# Side-chain swaps in a nanobody against a CHRD domain-containing protein

The site considered here, on a CHRD domain-containing protein from Pseudomonadota, mixes exposed aromatic and aliphatic side chains with acidic ones. A binder has to cover the greasy patches without stranding nearby carboxylates and backbone groups away from water or a polar partner. Every structure and binding effect described here is a computed prediction, not a measurement.

Target sequence: MQSRAVSHLMTRLVLVGGALFFSITAHAGEADVVAATATKTGENTYRFDVTVAHDDTGWDHYANVWQVIGPDGAIIGERILAHPHVNEQPFTRSLSGVSIPTDITGVTLRAGDLVHEFGGAELYLELPSEVGQTVTVSD

Starting nanobody: EVQLVESGGGLVQPGGSLRLSCAASGGTGETILDGWFRQAPGKEREFVAAIYWLVGKIAYADSVKGRFTISADNSKNTAYLQMNSLKPEDTAVYYCAKKEYLSPLDWGQGTLVTVSS

Backbone model:
């Protein structure tokens, strides 16, 4: 029916009074990145803390990965999410020691699951420029 | 990037068995997942079975538990799906999938399984 962005908004819409049921189980759909933090830990190394939301149901359908994507689409870093998180949503997992060339100034964070791959919300983040500096984005 | 080729599909009577194979080539990384999915006409692709190598977990969809068995032979870069006690509702195109570290999830082209009297 609606675009990806509208589907995301519809999962948050609750109609009081007029809606006996708002169900859409389609929020067991895509894995969304809802927040990301990058910390510069060295001259060209970073730590990422990425918050993922997905309606995990079990080993058959769960958010299984998030990735740091360069401007050319290359996978710069990847955090394997080894378990379903049925009861712990949203959740944050980190990846340290991510090496990023100095000519890359921003990256995209995306999350995936086995059913829908990478069709959910992504966040763009400009990298911190000084060691110890942190940049946080959220939707 | 890994290339995946499924084989072993075909027409079988209800109650019969088939063994699907998924031969992988071109991979250079550490395998994170071997999996099988299926898509019946007019339906979305659904999970059937997977080996989650990082944690040593083998998982099955409820509809196939006790009837299907996933396995892998790493020396041959091949994953298998043994399908027993087949039912008409198992009719679908079966896809294998493989994820290597720092690589996209790769899919085969599919093999048709038809369970019919």
């Amino acid at each position: 029916m609606q675009s990806r962005a509208v589907s995301h908004l519809m999962t948050r819409l609750v109609l009081v009074g007029g809606a006996l049921f708002f169900s859409i189980t389609a929020h067991a759909g895509e894995a969304d990145v809802v927040a990301a933090t990058a910390t510069k830990t060295g001259e060209n190394t970073y730590r990422f803390d990425v918050t993922v939301a997905h309606d995990d149901t079990g080993w058959d359908h769960y958010a299984n990965v998030w990735q740091v994507i360069g401007p050319d689409g290359a996978i710069i870093g990847e955090r394997i999410l080894a378990h379903p998180h049925v009861n712990e949503q949203p959740f944050t997992r980190s990846l340290s020691g991510v090496s990023i060339p100095t000519d890359i100034t921003g990256v995209t964070l995306r999350a995936g699951d086995l059913v829908h791959e990478f069709g959910g919300a992504e966040l763009y983040l400009e990298l911190p420029s000084e060691v110890g500096q942190t940049v946080t984005v959220s939707d | 990037e890994v290339q995946l080729v499924e084989s072993g599909g075909g027409l079988v009577q209800p109650g019969g068995s088939l063994r699907l194979s998924c031969a992988a080539s071109g991979g250079t990384g550490e395998t994170i997942l071997d999996g099988w999915f299926r898509q019946a006409p007019g339906k979305e692709r659904e999970f059937v079975a997977a080996i989650y190598w990082l944690v040593g977990k083998i998982a099955y969809a409820d509809s196939v538990k006790g009837r299907f068995t996933i396995s892998a032979d790493n020396s041959k870069n091949t994953a298998y799906l043994q399908m027993n006690s087949l039912k008409p509702e198992d009719t679908a195109v079966y896809y294998c999938a493989k994820k290597e570290y720092l690589s996209p999830l790769d899919w085969g082209q599919g093999t048709l399984v038809t369970v019919s009297s």

Numbering runs sequentially along each chain and follows no antibody scheme. At the start, the binder's CDR2 gathers around target Trp59, its CDR1 reaches target Ile80 and Leu114, and its CDR3 lies along the target strand bearing Glu78. Each round modifies the template, meaning the best design so far, and is judged against it.

## Round 1: L33F and V55S

Binder Leu33, in CDR1, rests against target Leu114, while Val55, in CDR2, meets target Trp59 and His83. In the prediction, L33F with V55S seems to diminish affinity sharply, and the template stays. The variant has no dependable bound arrangement. Crowding at position 33 or lost nonpolar surface at 55 could be responsible.

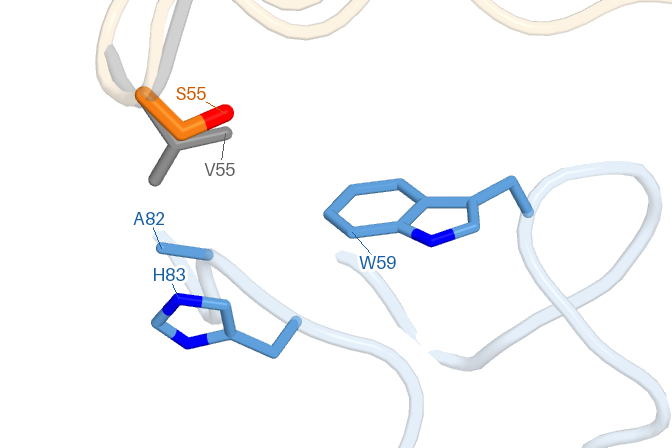
V55S overlaid on the template pose, with the old side chain gray, the new one orange, and target Trp59, Ala82 and His83 blue. The close-ups each come from a single predicted structure, whose polar contacts are dashed; the text counts only contacts that most of the models share.

## Round 2: Y52F, V55S and A59V

In CDR2, binder Tyr52 hydrogen-bonds to the backbone of target Trp59 and nestles among Trp59, Tyr62 and Leu114. Binder Val55 and Ala59 also touch that tryptophan. Introduced into this binder, the three swaps are a large predicted setback for binding. The model cannot place the variant reliably. Altering three neighbors of one indole may spoil its enclosure, but no single swap can be blamed.

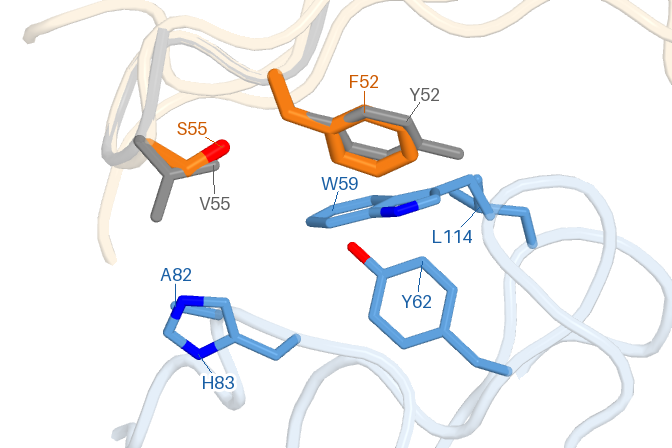
Y52F and V55S overlaid on the template pose, with target Trp59, Tyr62, His83 and Leu114.

## Round 3: K57V

Binder Lys57, in CDR2, lies against target Trp59. Probably, as modeled, K57V leaves the nanobody binding far less tightly. No convincing complex emerges. Lysine can lay its long, flexible chain across an aromatic ring, so valine may lack the reach; losing a positive charge near an acidic site could also matter.

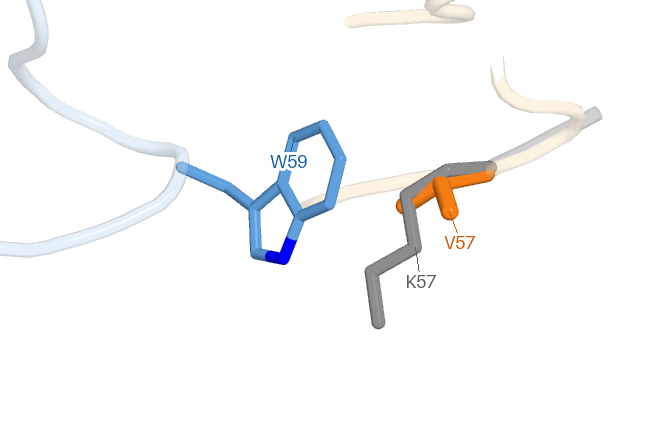
K57V overlaid on the template pose, with target Trp59.

## Round 4: V55D, Y101H and L102F

Binder Val55 touches target Trp59 and His83. In CDR3, Tyr101 covers target Ile80 and hydrogen-bonds to the Glu78 backbone, while binder Leu102 lies over target Gly77 and Glu78, bonding to the latter through its main chain. The computed call on these swaps is much worse binding. The docking becomes uncertain, perhaps because aspartate and histidine suit nonpolar neighbors poorly, or because phenylalanine fits awkwardly against the strand.

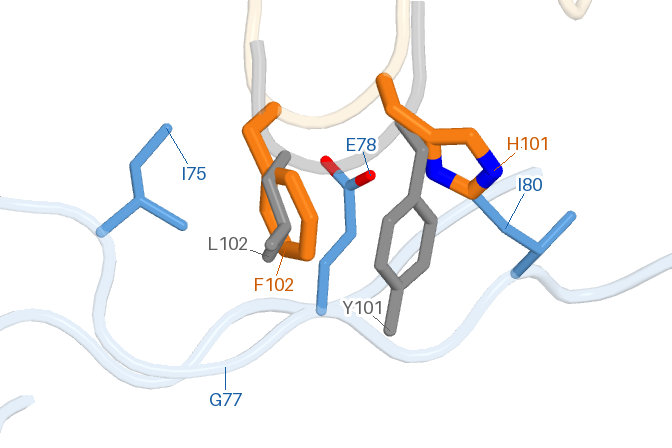
L102F and Y101H with target Ile75, Gly77, Glu78 and Ile80.

## Round 5: Y101F, S103T and P104I

Within CDR3, binder Tyr101 engages target Glu78 and Ile80, Ser103 grazes target Ile75 and Glu78, and Pro104 skims target Ile75. What is modeled here is the triple swap, and it appears to enhance binding. The variant becomes the template.

Phe101 gives up the hydrogen bond but still covers target Ile80, suggesting that the ring matters more than the hydroxyl. Thr103 gains a backbone hydrogen bond to target Gln67, and Ile104 only brushes target Ile75, Arg110 and Phe118. The loop may sit more favorably, though the credit belongs to the set.

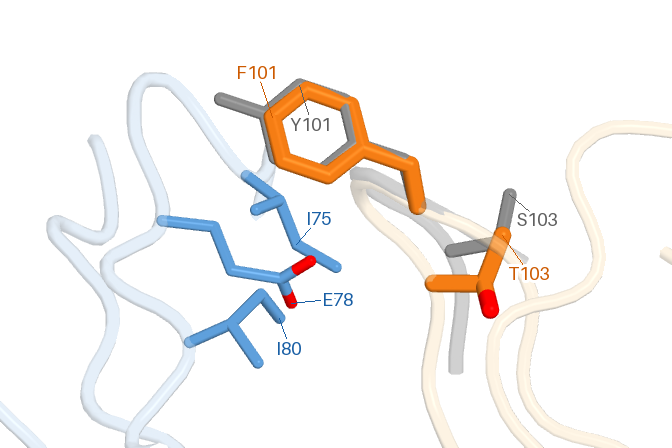
Y101F and S103T with target Ile75, Glu78 and Ile80.

## Round 6: L33K, Y52N and T103G

Binder Leu33 and Tyr52 share target Leu114, with Tyr52 also meeting Trp59 and Tyr62; binder Thr103 bonds to target Gln67. Together, the swaps seem to diminish predicted affinity greatly, and no trustworthy pose results. Polar replacements at 33 and 52 plausibly weaken a hydrophobic cluster, while glycine may loosen CDR3.

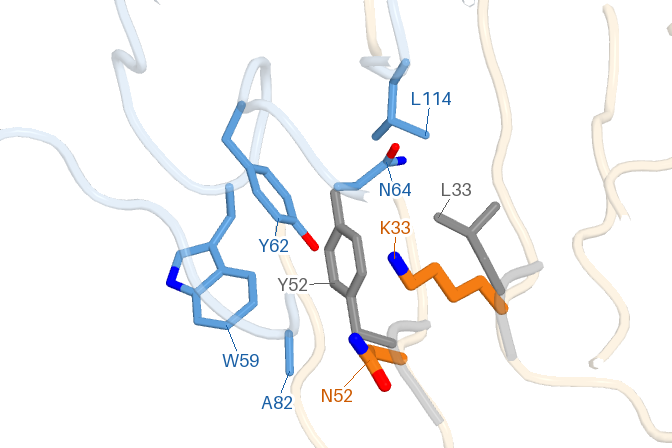
Y52N and L33K overlaid on the template pose, with target Trp59, Tyr62, Asn64 and Leu114.

## Round 7: I32T, L33I and Y52Q

In CDR1, binder Ile32 contacts target Ile80 and Leu33 contacts target Leu114; binder Tyr52 spans target Trp59, Tyr62 and Leu114. Introduced into the template, this trio is a severe setback for computed binding. The new contacts cannot be assigned with confidence. Threonine and glutamine remove nonpolar surface and isoleucine moves a branch point, any of which could spoil the fit.

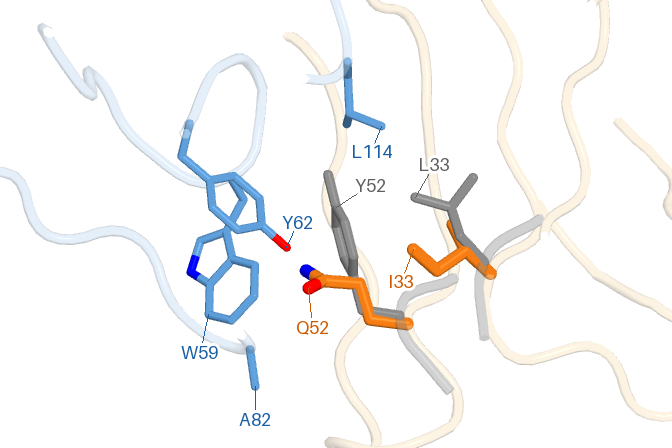
Y52Q and L33I overlaid on the template pose, with target Trp59, Tyr62, Ala82 and Leu114.

## Round 8: L33K and L105R

Binder Leu33 presses against target Leu114, which binder Leu105, in CDR3, only just reaches. Probably, by the prediction, this pair leaves the nanobody binding much less tightly. Its placement is unresolved. A charged lysine against leucine is a plausible cause, although this round alone cannot separate the swaps.

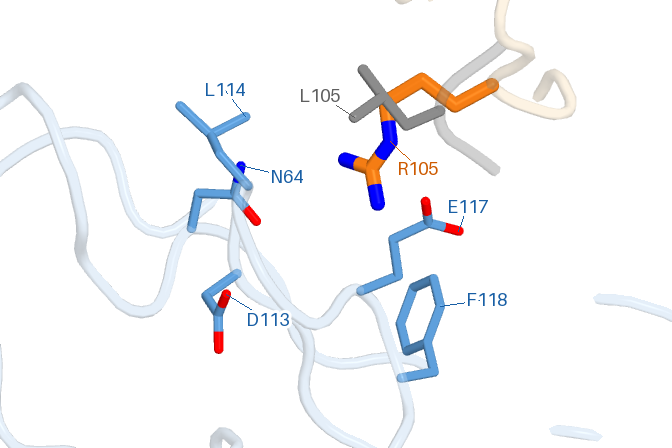
L105R overlaid on the template pose, with target Asn64, Asp113, Leu114, Glu117 and Phe118.

## Round 9: Y52W, I104L and L105I

Binder Tyr52 sits among target Trp59, Tyr62 and Leu114. Binder Ile104 makes glancing contact with target Ile75, Arg110 and Phe118, as Leu105 does with target Leu114. For these swaps, the predicted call is worse binding.

Trp52 keeps its neighbors and adds target Asn64, but lacks the backbone hydrogen bond. Leu104 settles against target Phe118, and Ile105 against target Leu114. The contacts do not readily explain the decline, though the larger indole may fit with some strain.

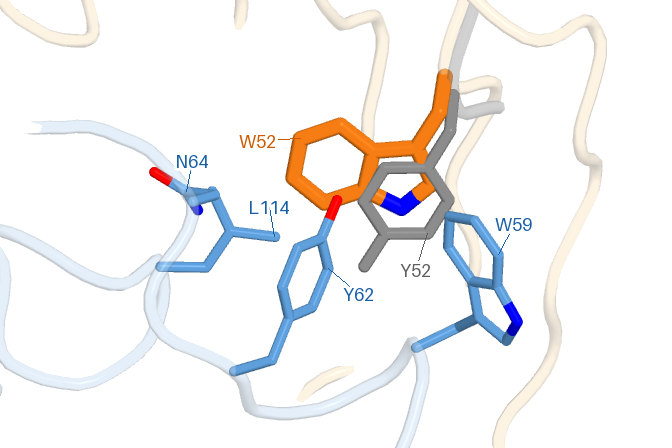
Y52W with target Trp59, Tyr62, Asn64 and Leu114.

## Round 10: Y52F and F101L

Binder Tyr52 offers both ring contacts and a hydrogen bond at target Trp59, and binder Phe101 covers target Ile80. Modeled together, the two swaps appear to impair binding severely.

Phe52 retains the ring contacts without the bond, while Leu101 scarcely reaches target Glu78 and Ile80. Binder Trp107 gains packing against target Glu117. Uncovering Ile80 is a likely cost, but the pair does not isolate it.

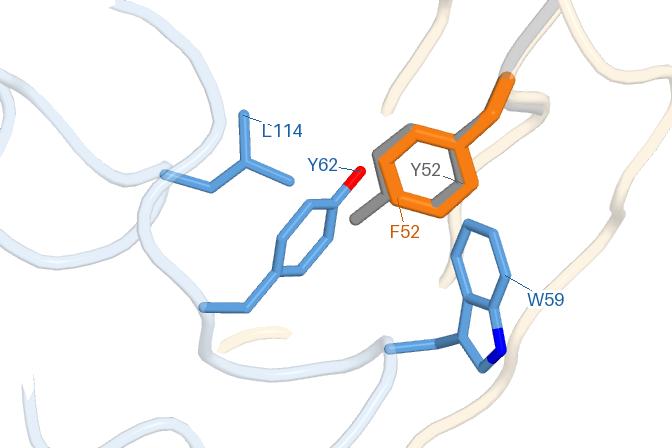
Y52F with target Trp59, Tyr62 and Leu114, the old binder overlaid on the new pose.

## Round 11: V55I

Binder Val55 lies by target Trp59 and His83. V55I seems to diminish modeled affinity drastically, leaving no well-defined complex. Isoleucine adds just one methylene group, so space here may be tight, although there are no reliable contacts to confirm this.

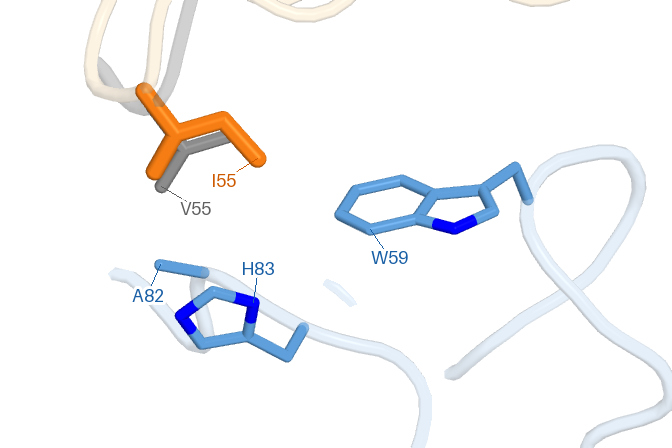
V55I overlaid on the template pose, with target Trp59, Ala82 and His83.

## Round 12: L105R

Binder Leu105 has only marginal contact with target Leu114. Introduced alone, L105R is a predicted improvement for binding and joins the template.

Arg105 forms a salt bridge with target Glu117, hydrogen-bonds to the backbones of Asp113 and Leu114, and lies against Leu114 and Glu117. In the framework, Phe47 gains packing with target Leu114, and Trp107 with target Glu117. Arginine's reach and charged, hydrogen-donating tip apparently suit this acidic loop. The result also points to L33K as the liability in round 8.

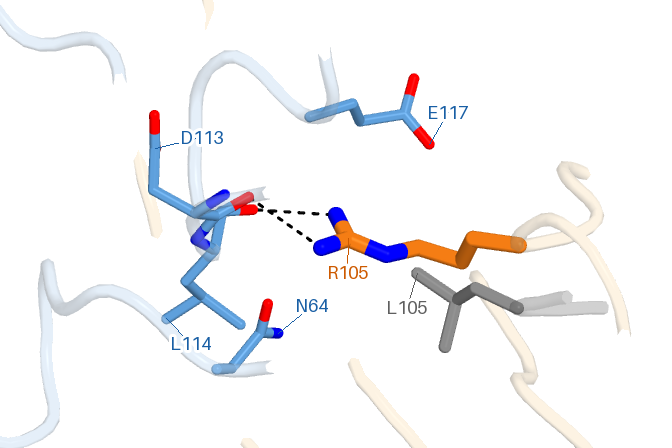
L105R with target Asn64, Asp113, Leu114 and Glu117.

## Round 13: L54N and L102D

Binder Leu54, in CDR2, touches target Ile80, and binder Leu102 follows target Gly77 and Glu78. These swaps probably leave the nanobody binding far less tightly, according to the computation. It finds no assured position on the target. Aspartate may repel Glu78, and asparagine would offer Ile80 a poorer nonpolar partner.

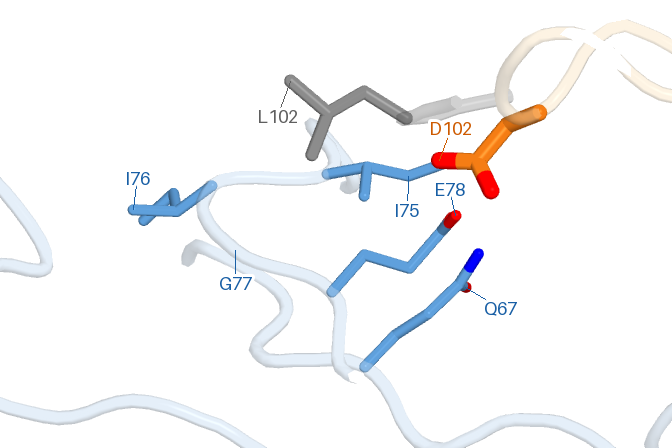
L102D overlaid on the template pose, with target Gln67 and Ile75 through Glu78.

## Round 14: Y52S and K57E

Binder Tyr52 and Lys57 both lean on target Trp59, with Tyr52 extending to Tyr62 and Leu114. The modeled call for this pair is much worse binding, and the bound geometry is uncertain. Serine removes the ring and glutamate adds negative charge near an already acidic loop; either could undermine CDR2.

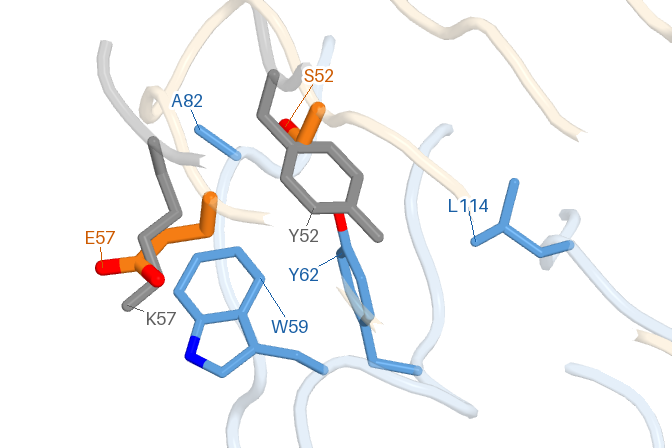
Y52S and K57E with target Trp59, Tyr62, Ala82 and Leu114.

## Round 15: Y52F and L102M

Binder Tyr52 bonds to the target Trp59 backbone alongside its ring contacts, and binder Leu102 covers target Gly77 and Glu78. What is modeled is the double swap, and it appears to enhance binding. Both changes enter the template.

Phe52 loses the hydrogen bond but still meets target Trp59, Tyr62 and Leu114. Met102 preserves leucine's contacts, including the backbone bond, and extends to target Ile75 and Ile76. Its flexible, unbranched chain may account for the gain, although it is not tested alone. Tolerance of Phe52 here makes F101L the likelier problem in round 10.

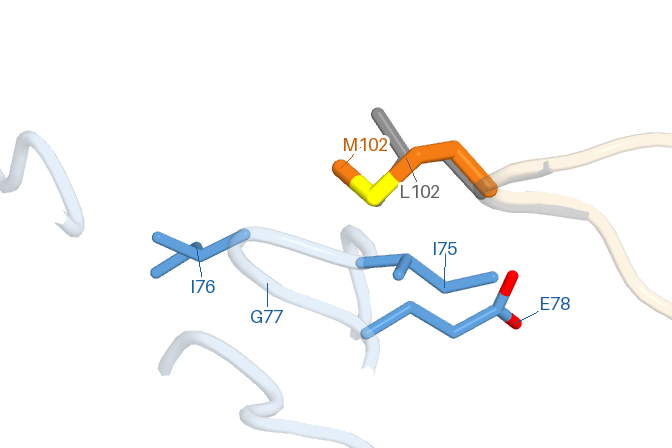
L102M with target Ile75, Ile76, Gly77 and Glu78.

## Round 16: L33R

Binder Leu33 abuts target Leu114. L33R seems to diminish predicted affinity steeply. Arg33 still touches Leu114, but the binder shifts on the target, suggesting that a long, charged side chain cannot be housed here without disturbing the interface.

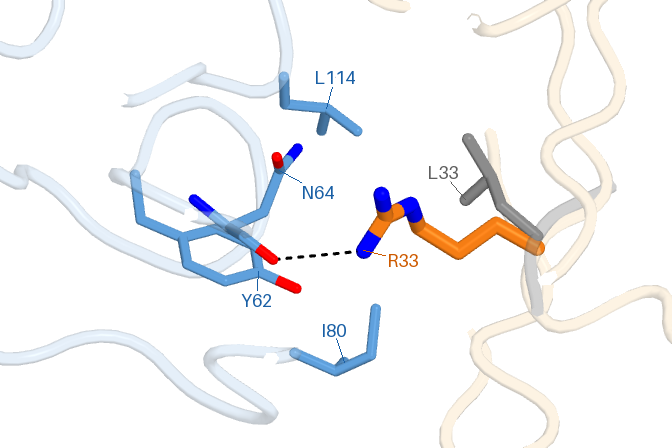
L33R with target Tyr62, Asn64, Ile80 and Leu114.

## Round 17: F52M, K99H and T103A

Binder Phe52 contacts target Trp59, Tyr62 and Leu114. In CDR3, Lys99 forms a salt bridge with target Glu78, and the Thr103 backbone bonds to target Gln67. Introduced together, the swaps are a major setback for predicted binding, and the template stands.

The binder moves, none of the new residues holds a persistent target contact, and binder Leu33 parts from target Leu114. Removing the ring and the salt bridge at once may release separate anchors.

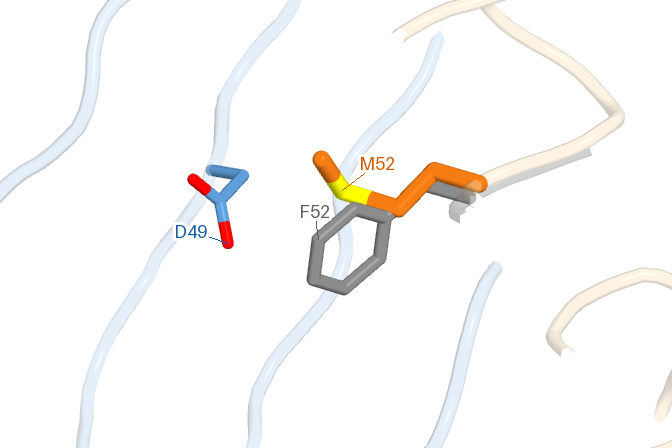
F52M with target Asp49, the old binder overlaid on the new pose.

## The design carrying Y52F, Y101F, L102M, S103T, P104I and L105R

The best design is the template from round 15, which retains the swaps of rounds 5 and 12. It is predicted to bind far better than the starting nanobody, and its interface is modeled with confidence.

Final sequence: EVQLVESGGGLVQPGGSLRLSCAASGGTGETILDGWFRQAPGKEREFVAAIFWLVGKIAYADSVKGRFTISADNSKNTAYLQMNSLKPEDTAVYYCAKKEFMTIRDWGQGTLVTVSS

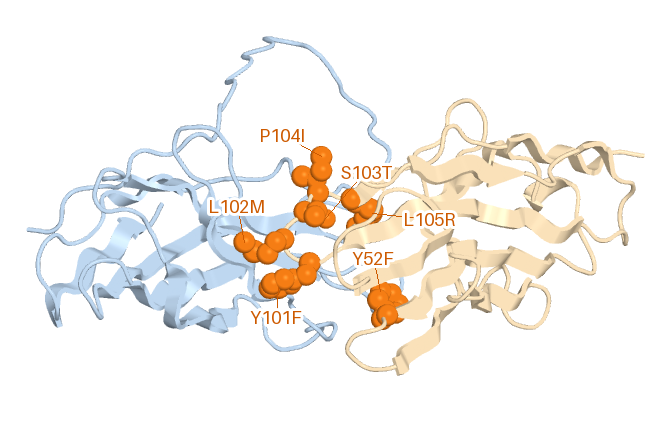
The whole final complex, with the target pale blue, the binder pale orange, and side chains that differ from the start as orange spheres.

## What the target wants from a binder

Around target Trp59, Tyr62 and Leu114, the predictions favor closely fitted hydrophobic contact. The binder supplies Leu33, a phenylalanine or tyrosine ring at 52, a compact Val55 and a long Lys57, supported by Phe37, Phe47 and Ala59.

Along target Ile75 to Ile80, they favor an aromatic ring at binder position 101, with Ile32 and Leu54 also covering Ile80, and a flexible nonpolar chain such as methionine at 102. Binder Lys99 pairs with target Glu78, while the backbone at 102 and 103 bonds to target Glu78 and Gln67, respectively.

At the acidic loop around target Glu117, they favor arginine at binder position 105, the only gain traced to a single swap. In the final model, framework Arg45 also forms a salt bridge with that glutamate, and Trp107 hydrogen-bonds to it.

The predictions most clearly disfavor positive charge at binder position 33, isoleucine at 55 and valine at 57. Less certainly, because those swaps come in groups, they disfavor losing the ring at 52 or 101 and placing acids at 55, 57 or 102. Added positive charge is favored where it can reach a carboxylate, and best avoided where it replaces a snug nonpolar contact.